User: How can a helical minibinder suit a surface where charged side chains sit right beside aromatic and aliphatic ones? Covering the greasy parts risks cutting the charges off from water. The target is a MarR family winged helix-turn-helix transcriptional regulator from Rubrobacter.

Target: MNIEGGEALSERLVEDLMSLWRILRGVTNPMKRGEITPQQYWLLRQLWREGPMSIGEIARSLGITQGSATSACQRLERAGMVRRERQAEDERVVLVELTEKGREQYEGWKRRRREVLSGLVSVLDEGEKRELSRLIERVLEAAEERVEEDRR

Starting binder: SEEERIEIAILKRIIQAALAELFNKIDRQLDEVEDREDLERAEDDAIEAVELFEIYEDLPDNPDRTSKDRLQRRLFSVLRRTEELAQSQ

Predicted structure:
Amino acid sequence: MNIEGGEALSERLVEDLMSLWRILRGVTNPMKRGEITPQQYWLLRQLWREGPMSIGEIARSLGITQGSATSACQRLERAGMVRRERQAEDERVVLVELTEKGREQYEGWKRRRREVLSGLVSVLDEGEKRELSRLIERVLEAAEERVEEDRR
Amino acid sequence: SEEERIEIAILKRIIQAALAELFNKIDRQLDEVEDREDLERAEDDAIEAVELFEIYEDLPDNPDRTSKDRLQRRLFSVLRRTEELAQSQ
């Protein structure tokens, strides 16, 4: 049998998965072009994931000076995306956190990504969806079993 | 379990390779920015890099801290460069 055929199929599958990823990311870009800079997106993401952060923590997270982090936060604050909050326990501690607008904006971008993924899967009929789901479940189950064995 | 560990490692290497290619592409785009439209294309790709890095961080199984730190440093470089150009435009 053609050994090159088997290797080509595996390589093709990897390439197809990467192509699908690029397509998904291309249609799930945040909001409108130019609406937010990549650094602002990363900062909003960090605040969403980690909760309130000090200027020092932000500077370390972005790999920039504290002066630059302060400036970035001021720009986001003027846009209504973040706010500064002095801690009641220690007034010297000032944390930056998402406003409701900032949280809704970031979560909206994540939700849109999910909606696009769902829309792409909808091109498959019910039988195709079941088969794909079954195959993915097998891979996920195998991965979980290996993780558990490593921990014992 | 060795096969499962290998499969996860392969997925991580695929994502690492995709990020490396994307960072190289963005660096070339940023080197060649002449107008707002050029910058916006690089920004779109930079946001893709953030999203891909997010997936890399969320992979089950012990991420290699050395590889993660390296990828994150490249990401920060791209974020810094795009922000600097955006402010000069």

Reply: Initially, binder helix 2 runs past target Y41 and W42 and a basic cluster of R45, R49, K110 and R113, while helix 3 covers target P38, Q39, W42 and L62. All structures and outcomes here are computed predictions, not laboratory measurements. Each variant is compared with the incumbent, the best design so far.

User: What does E3Y+L79R do?

Reply: Binder E3, in helix 1, has no stable contact, while L79, in helix 3, rests against target P38, Q39 and W42. Predicted affinity is lower. The variant cannot be placed reliably, so its contacts are unknown. A charge in that largely nonpolar patch may be responsible, but the substitutions are not separated.

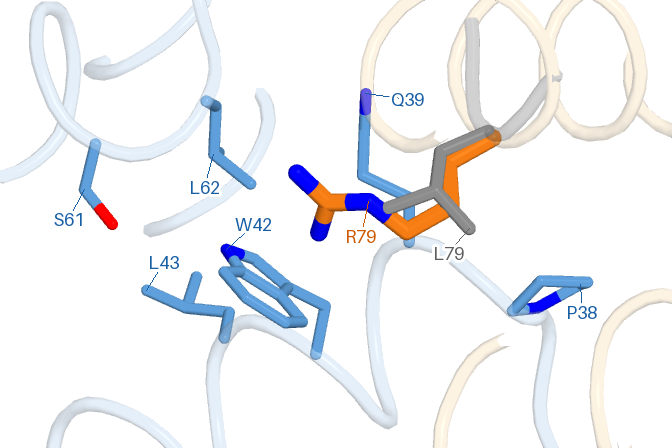
L79R overlaid on the earlier pose near target P38, Q39 and W42, with the old side chain gray, the new one orange and target residues blue. Here and below, any dashes link polar atoms that lie close in one sampled model; the discussion ignores those that don't recur across predictions.

User: And E3D+E21Q?

Reply: Neither helix 1 glutamate holds a steady contact with the target. Predicted affinity is essentially unchanged, so the starting design stays. D3 remains free, and Q21 meets target V14, apparently to little effect.

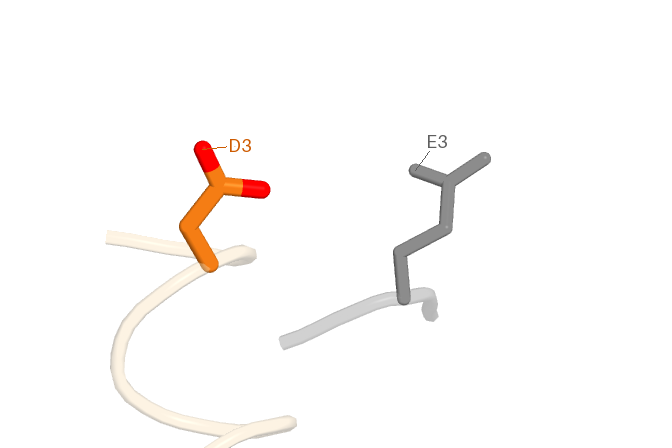
E3D, with the old binder overlaid on the new pose and no target residue near enough to draw.

User: What about R5T+E43M?

Reply: R5, in helix 1, has no regular partner, and E43, in helix 2, leans on target P38. The predicted effect is neutral, and neither is kept. M43 still meets P38 in a shifted pose. Binder D44 gains salt bridges to target R25 and K32, while binder E83 loses its hydrogen bond to target T37, so gains and losses may cancel.

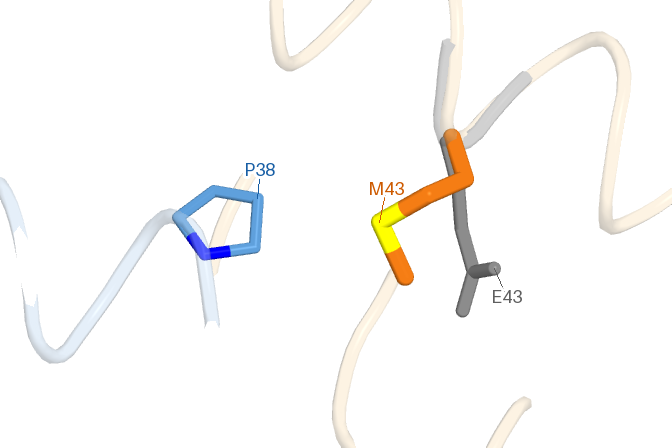
E43M beside target P38, with the old binder overlaid on the new pose.

User: How does E7R fare?

Reply: E7, in helix 1, makes no lasting contact. Predicted affinity is much higher, and this variant becomes the incumbent. R7 only grazes target E137, but the binder repositions: its L11 and I14 reach target L140, its R13 pairs with target E144, and helix 2 loses contacts with target P38. Reversing the charge plausibly lets helix 1 approach this acidic target helix.

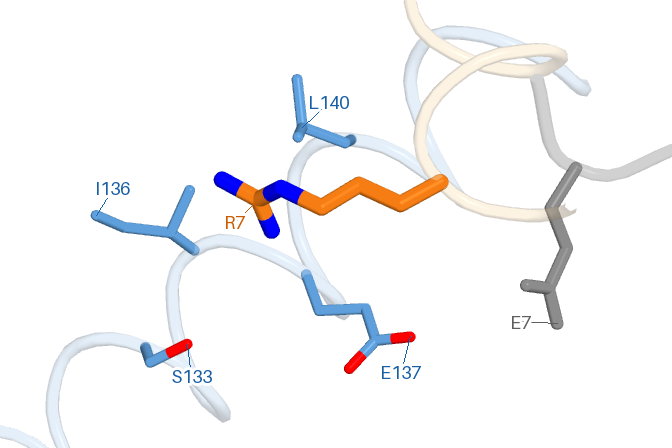
E7R near target I136, E137 and L140, with the old binder overlaid on the new pose.

User: What happens with A17I+E54A?

Reply: A17, in helix 1, touches target V147. E54, in helix 2, hydrogen-bonds to target Y41 and Y106 and forms a salt bridge with R45. The variant is a far poorer predicted binder. I17 still touches V147, while A54 keeps only packing and a backbone hydrogen bond with R45. Losing the carboxylate is a likely cause, though I17 could contribute.

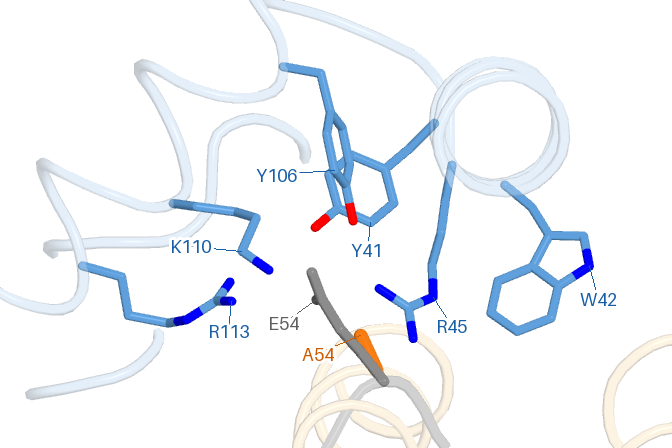
E54A among target Y41, R45, Y106 and K110.

User: And E54M alone?

Reply: This replaces the same glutamate that links target Y41, Y106 and R45. The predicted effect is strongly negative. M54 lies against Y41 and R45, but the tyrosine hydrogen bonds and the salt bridge are gone. Filling the space apparently cannot replace that polar chemistry.

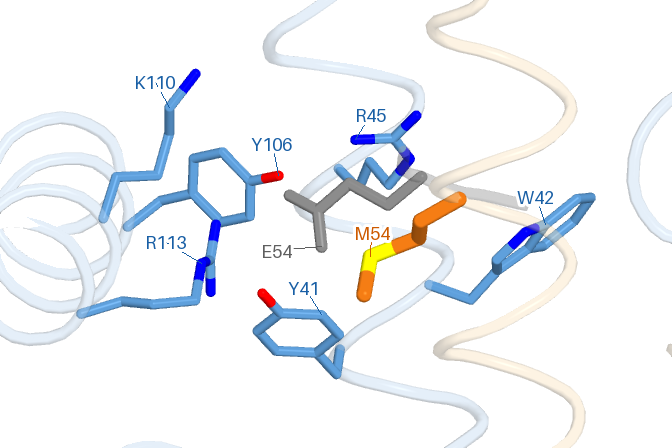
E54M among target Y41, R45, Y106 and R113.

User: What does E57D+D58Q give?

Reply: Both helix 2 acids pair with target R45 and R49, and D58 also reaches K110. Predicted affinity is lower. D57 preserves its salt bridges, whereas Q58 merely brushes R45. Neutralizing position 58 seems the likelier cost, although shortening 57 also removes packing against R49.

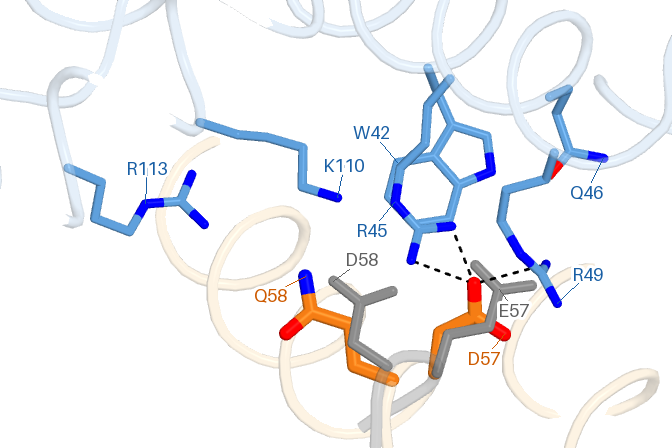
E57D+D58Q facing target R45, R49 and K110.

User: What about E54W?

Reply: The glutamate again starts out bonded to target Y41, Y106 and R45. Tryptophan makes a much poorer predicted binder. No dependable pose emerges, but a bulky, uncharged ring presumably suits this polar site badly.

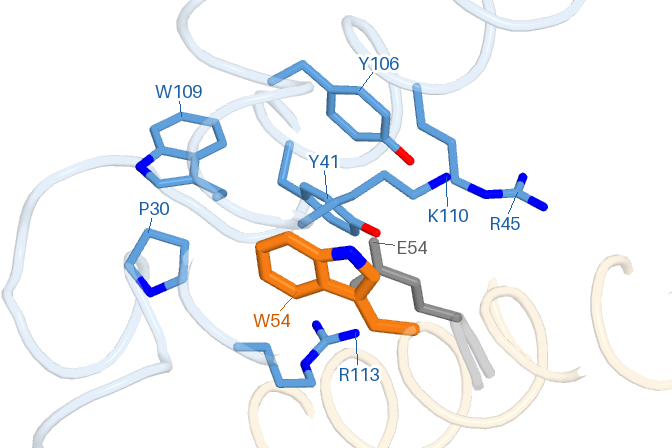
E54W near target Y41, R45, Y106 and W109.

User: How about E48D+L79I?

Reply: E48, in helix 2, lies against target W21, and L79 against target P38 and Q39. The predicted effect is positive, and both substitutions join E7R in the incumbent. The new residues keep those contacts, and D48 adds a salt bridge to target R25. Binder E51 switches from R25 to target R113. Better charge pairing may explain the gain, though isoleucine's shape could also matter.

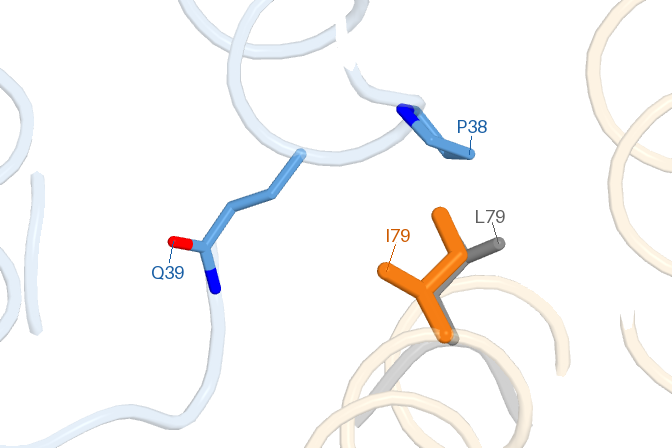
L79I against target P38 and Q39.

User: What comes of L11F+D58G?

Reply: L11, in helix 1, contacts target L140, and D58 pairs with target R45, R49 and K110. Predicted affinity is far lower. F11 still meets L140, but G58 has no persistent partner. Glycine removes the charge and tends to destabilize helices, making it the stronger suspect.

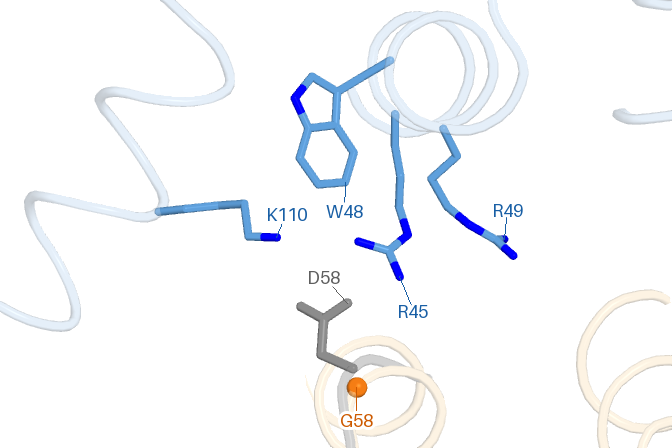
D58G near target R45, R49 and K110.

User: And E57R+K68R?

Reply: E57 forms salt bridges with target R45 and R49, while K68, in helix 3, sits near the like charge of R49. The predicted effect is sharply negative. R57 hydrogen-bonds to target Q46 but puts positive charge beside R49, and R68 has no stable contact. The pose moves, costing helix 1 contacts with target L140, E144 and V147. Repulsion replacing attraction is a plausible cause.

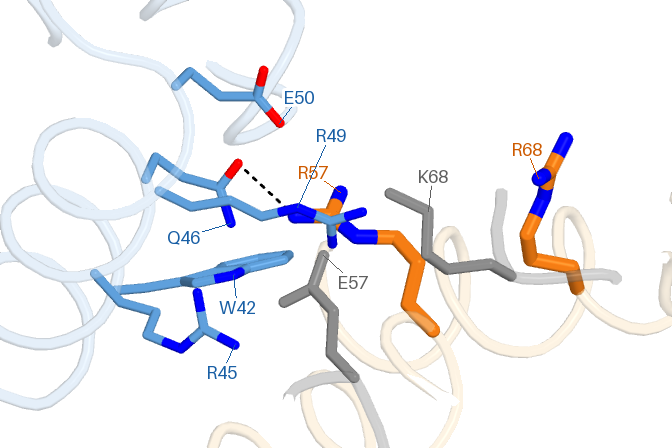
E57R+K68R near target R45, Q46 and R49.

User: What does A17E+D44E do?

Reply: A17 touches target V147. D44, in helix 2, bridges target R25 and K32, with a backbone hydrogen bond to R25. This is a poorer predicted binder. E17 still meets V147, and E44 keeps both salt bridges while the backbone bond moves to K32. These similar contacts do not explain the decline.

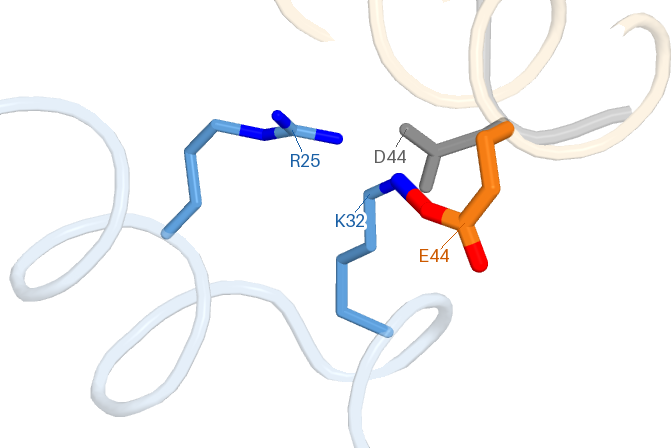
D44E beside target R25 and K32.

User: How does F76V+E83T compare?

Reply: In helix 3, F76 covers target W42, S61 and L62, and E83 touches target Q39. Predicted affinity is higher, so both substitutions enter the incumbent. V76 retains W42 and L62, and T83 retains Q39. Binder Q72 and I79 now reach W42, while binder V50 leaves it. Smaller side chains may let helix 3 settle around the tryptophan, but neither earns the credit alone.

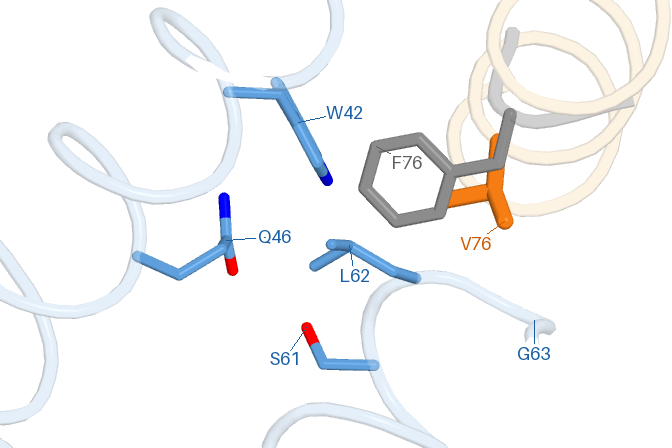
F76V near target W42, S61 and L62.

User: What about D44W?

Reply: D44 still pairs with target R25 and K32. The variant is a much poorer predicted binder. W44 rests on K32 and makes a backbone hydrogen bond there, but both salt bridges vanish. Binder D48 picks up K32, apparently without compensating. Charge probably matters at 44, though the earlier variant containing D44E shows that keeping it is no guarantee.

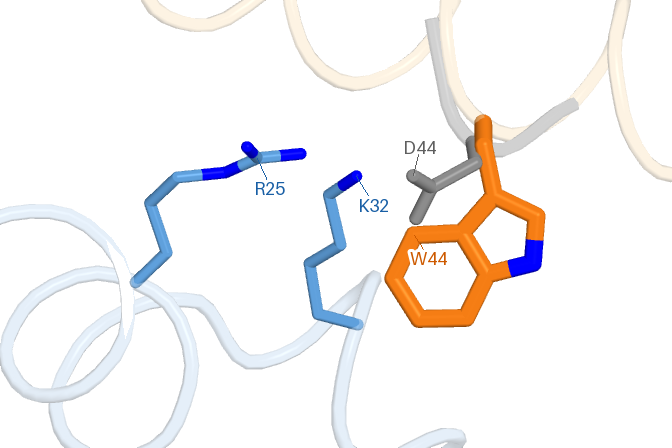
D44W beside target R25 and K32.

User: And E51I+Q72M?

Reply: E51, in helix 2, hydrogen-bonds to target N29 and pairs with R113, while Q72, in helix 3, touches target W42. Predicted affinity stays about level, and the incumbent stands. I51 nestles against target N29, M31, Y41 and R113, and M72 keeps W42. New nonpolar packing may offset the lost polar bonds.

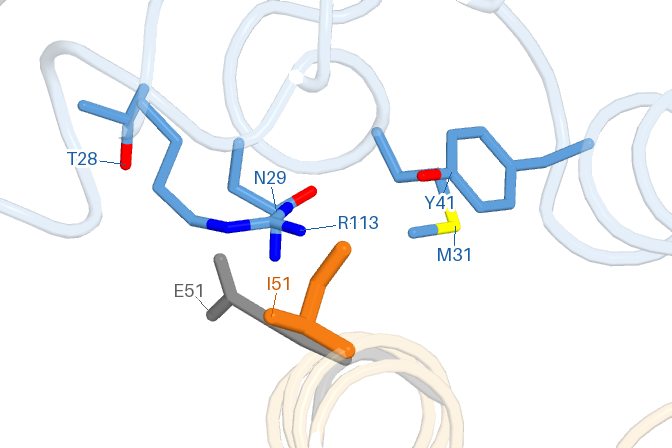
E51I among target N29, M31, Y41 and R113.

User: What happens with E57T?

Reply: E57 forms salt bridges to target R45 and R49 and also lies along R49. Predicted affinity is much lower. T57 offers just a hydrogen bond to R45. This lone substitution suggests that the position needs an acid able to reach both arginines.

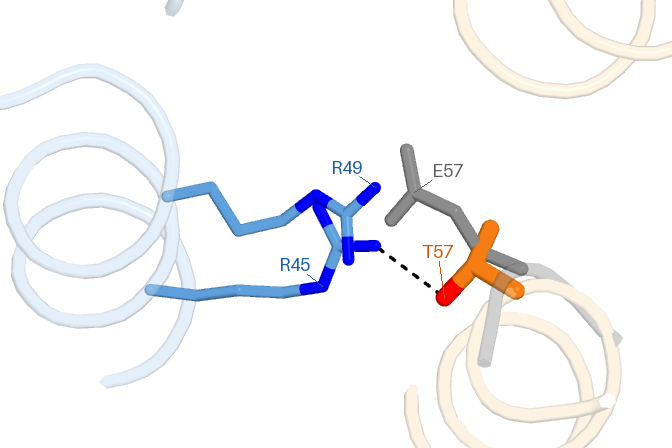
E57T facing target R45 and R49.

User: What does D58N+K68T give?

Reply: In the incumbent, D58 pairs with target R45 and K110, and K68 lies near target R49. The predicted effect is heavily negative. N58 only skims R49, and T68 has no steady partner. Helix 2 regains target P38, but binder D44 loses its bridge to target K32. Asparagine is close to aspartate in size, so the lost charge probably outweighs any relief from removing the lysine.

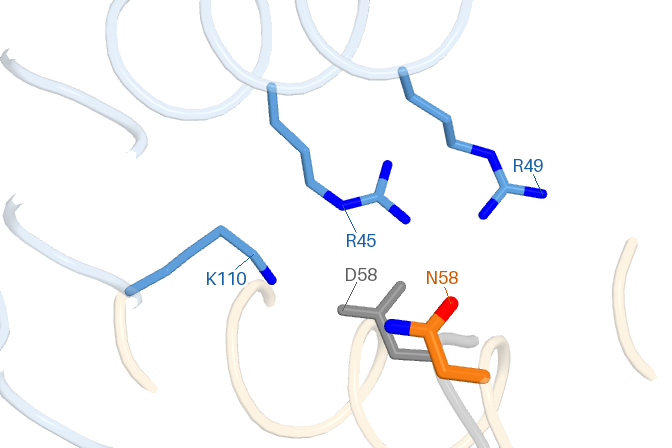
D58N near target R45, R49 and K110.

User: How about I10L+E54M?

Reply: I10, in helix 1, touches target L140 and E144. E54 hydrogen-bonds to target Y41 and Y106 and now pairs with R45, K110 and R113. The result is a poorer predicted binder. L10 adds target E141, while M54 simply rests against Y41 and R45, again pointing to the missing carboxylate. The drop is milder than for E54M alone, but the incumbent has changed too, so I10L cannot be credited.

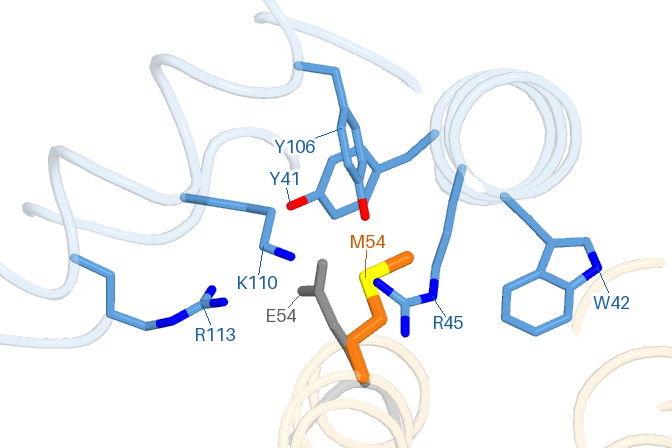
E54M surrounded by target Y41, R45, Y106, K110 and R113.

User: Which design is best overall?

Reply: The one carrying E7R+E48D+F76V+L79I+E83T. It is a far better predicted binder than the start, and its interface is modelled with confidence.

Final binder: SEEERIRIAILKRIIQAALAELFNKIDRQLDEVEDREDLERAEDDAIDAVELFEIYEDLPDNPDRTSKDRLQRRLVSVIRRTTELAQSQ

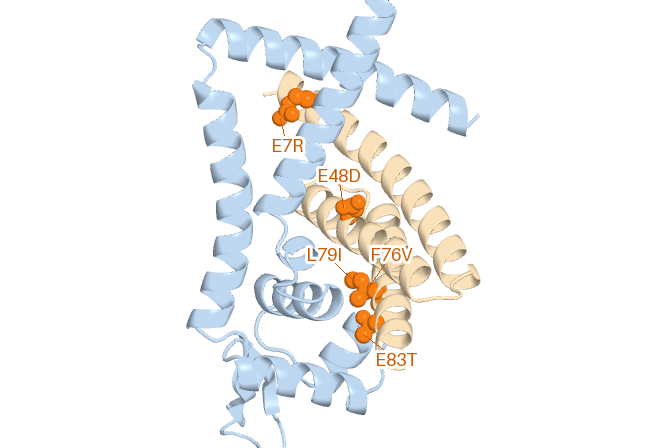
The whole final complex, with the target pale blue, the binder pale orange and side chains that differ from the start as orange spheres.

User: So what does this target want from a binder?

Reply: The predictions favor an acidic face on helix 2. Binder E54 joins target Y41 and Y106 to the basic cluster, E57 engages target R45 and R49, and D58 engages R45 and K110. Binder D44 pairs with target R25 and K32, with D48 also meeting R25. Position 51 looks more flexible, since a variant with isoleucine there holds level.

On either side, they favor mostly aliphatic packing. In helix 1, I10, L11, I14 and A17 cover the target stretch from L140 to V147, while R13 pairs with target E144. Arginine is strongly preferred to glutamate at binder position 7, despite scarcely making contact. In helix 3, L75, V76 and I79 gather around target W42, with T83 against target Q39, though the support for V76, I79 and T83 comes from paired substitutions.

The predictions argue against removing the negative charge at binder positions 44, 54, 57 or 58, even for a larger hydrophobic side chain. More tentatively, they disfavor positive charge facing target R49 or the patch around target P38 and W42.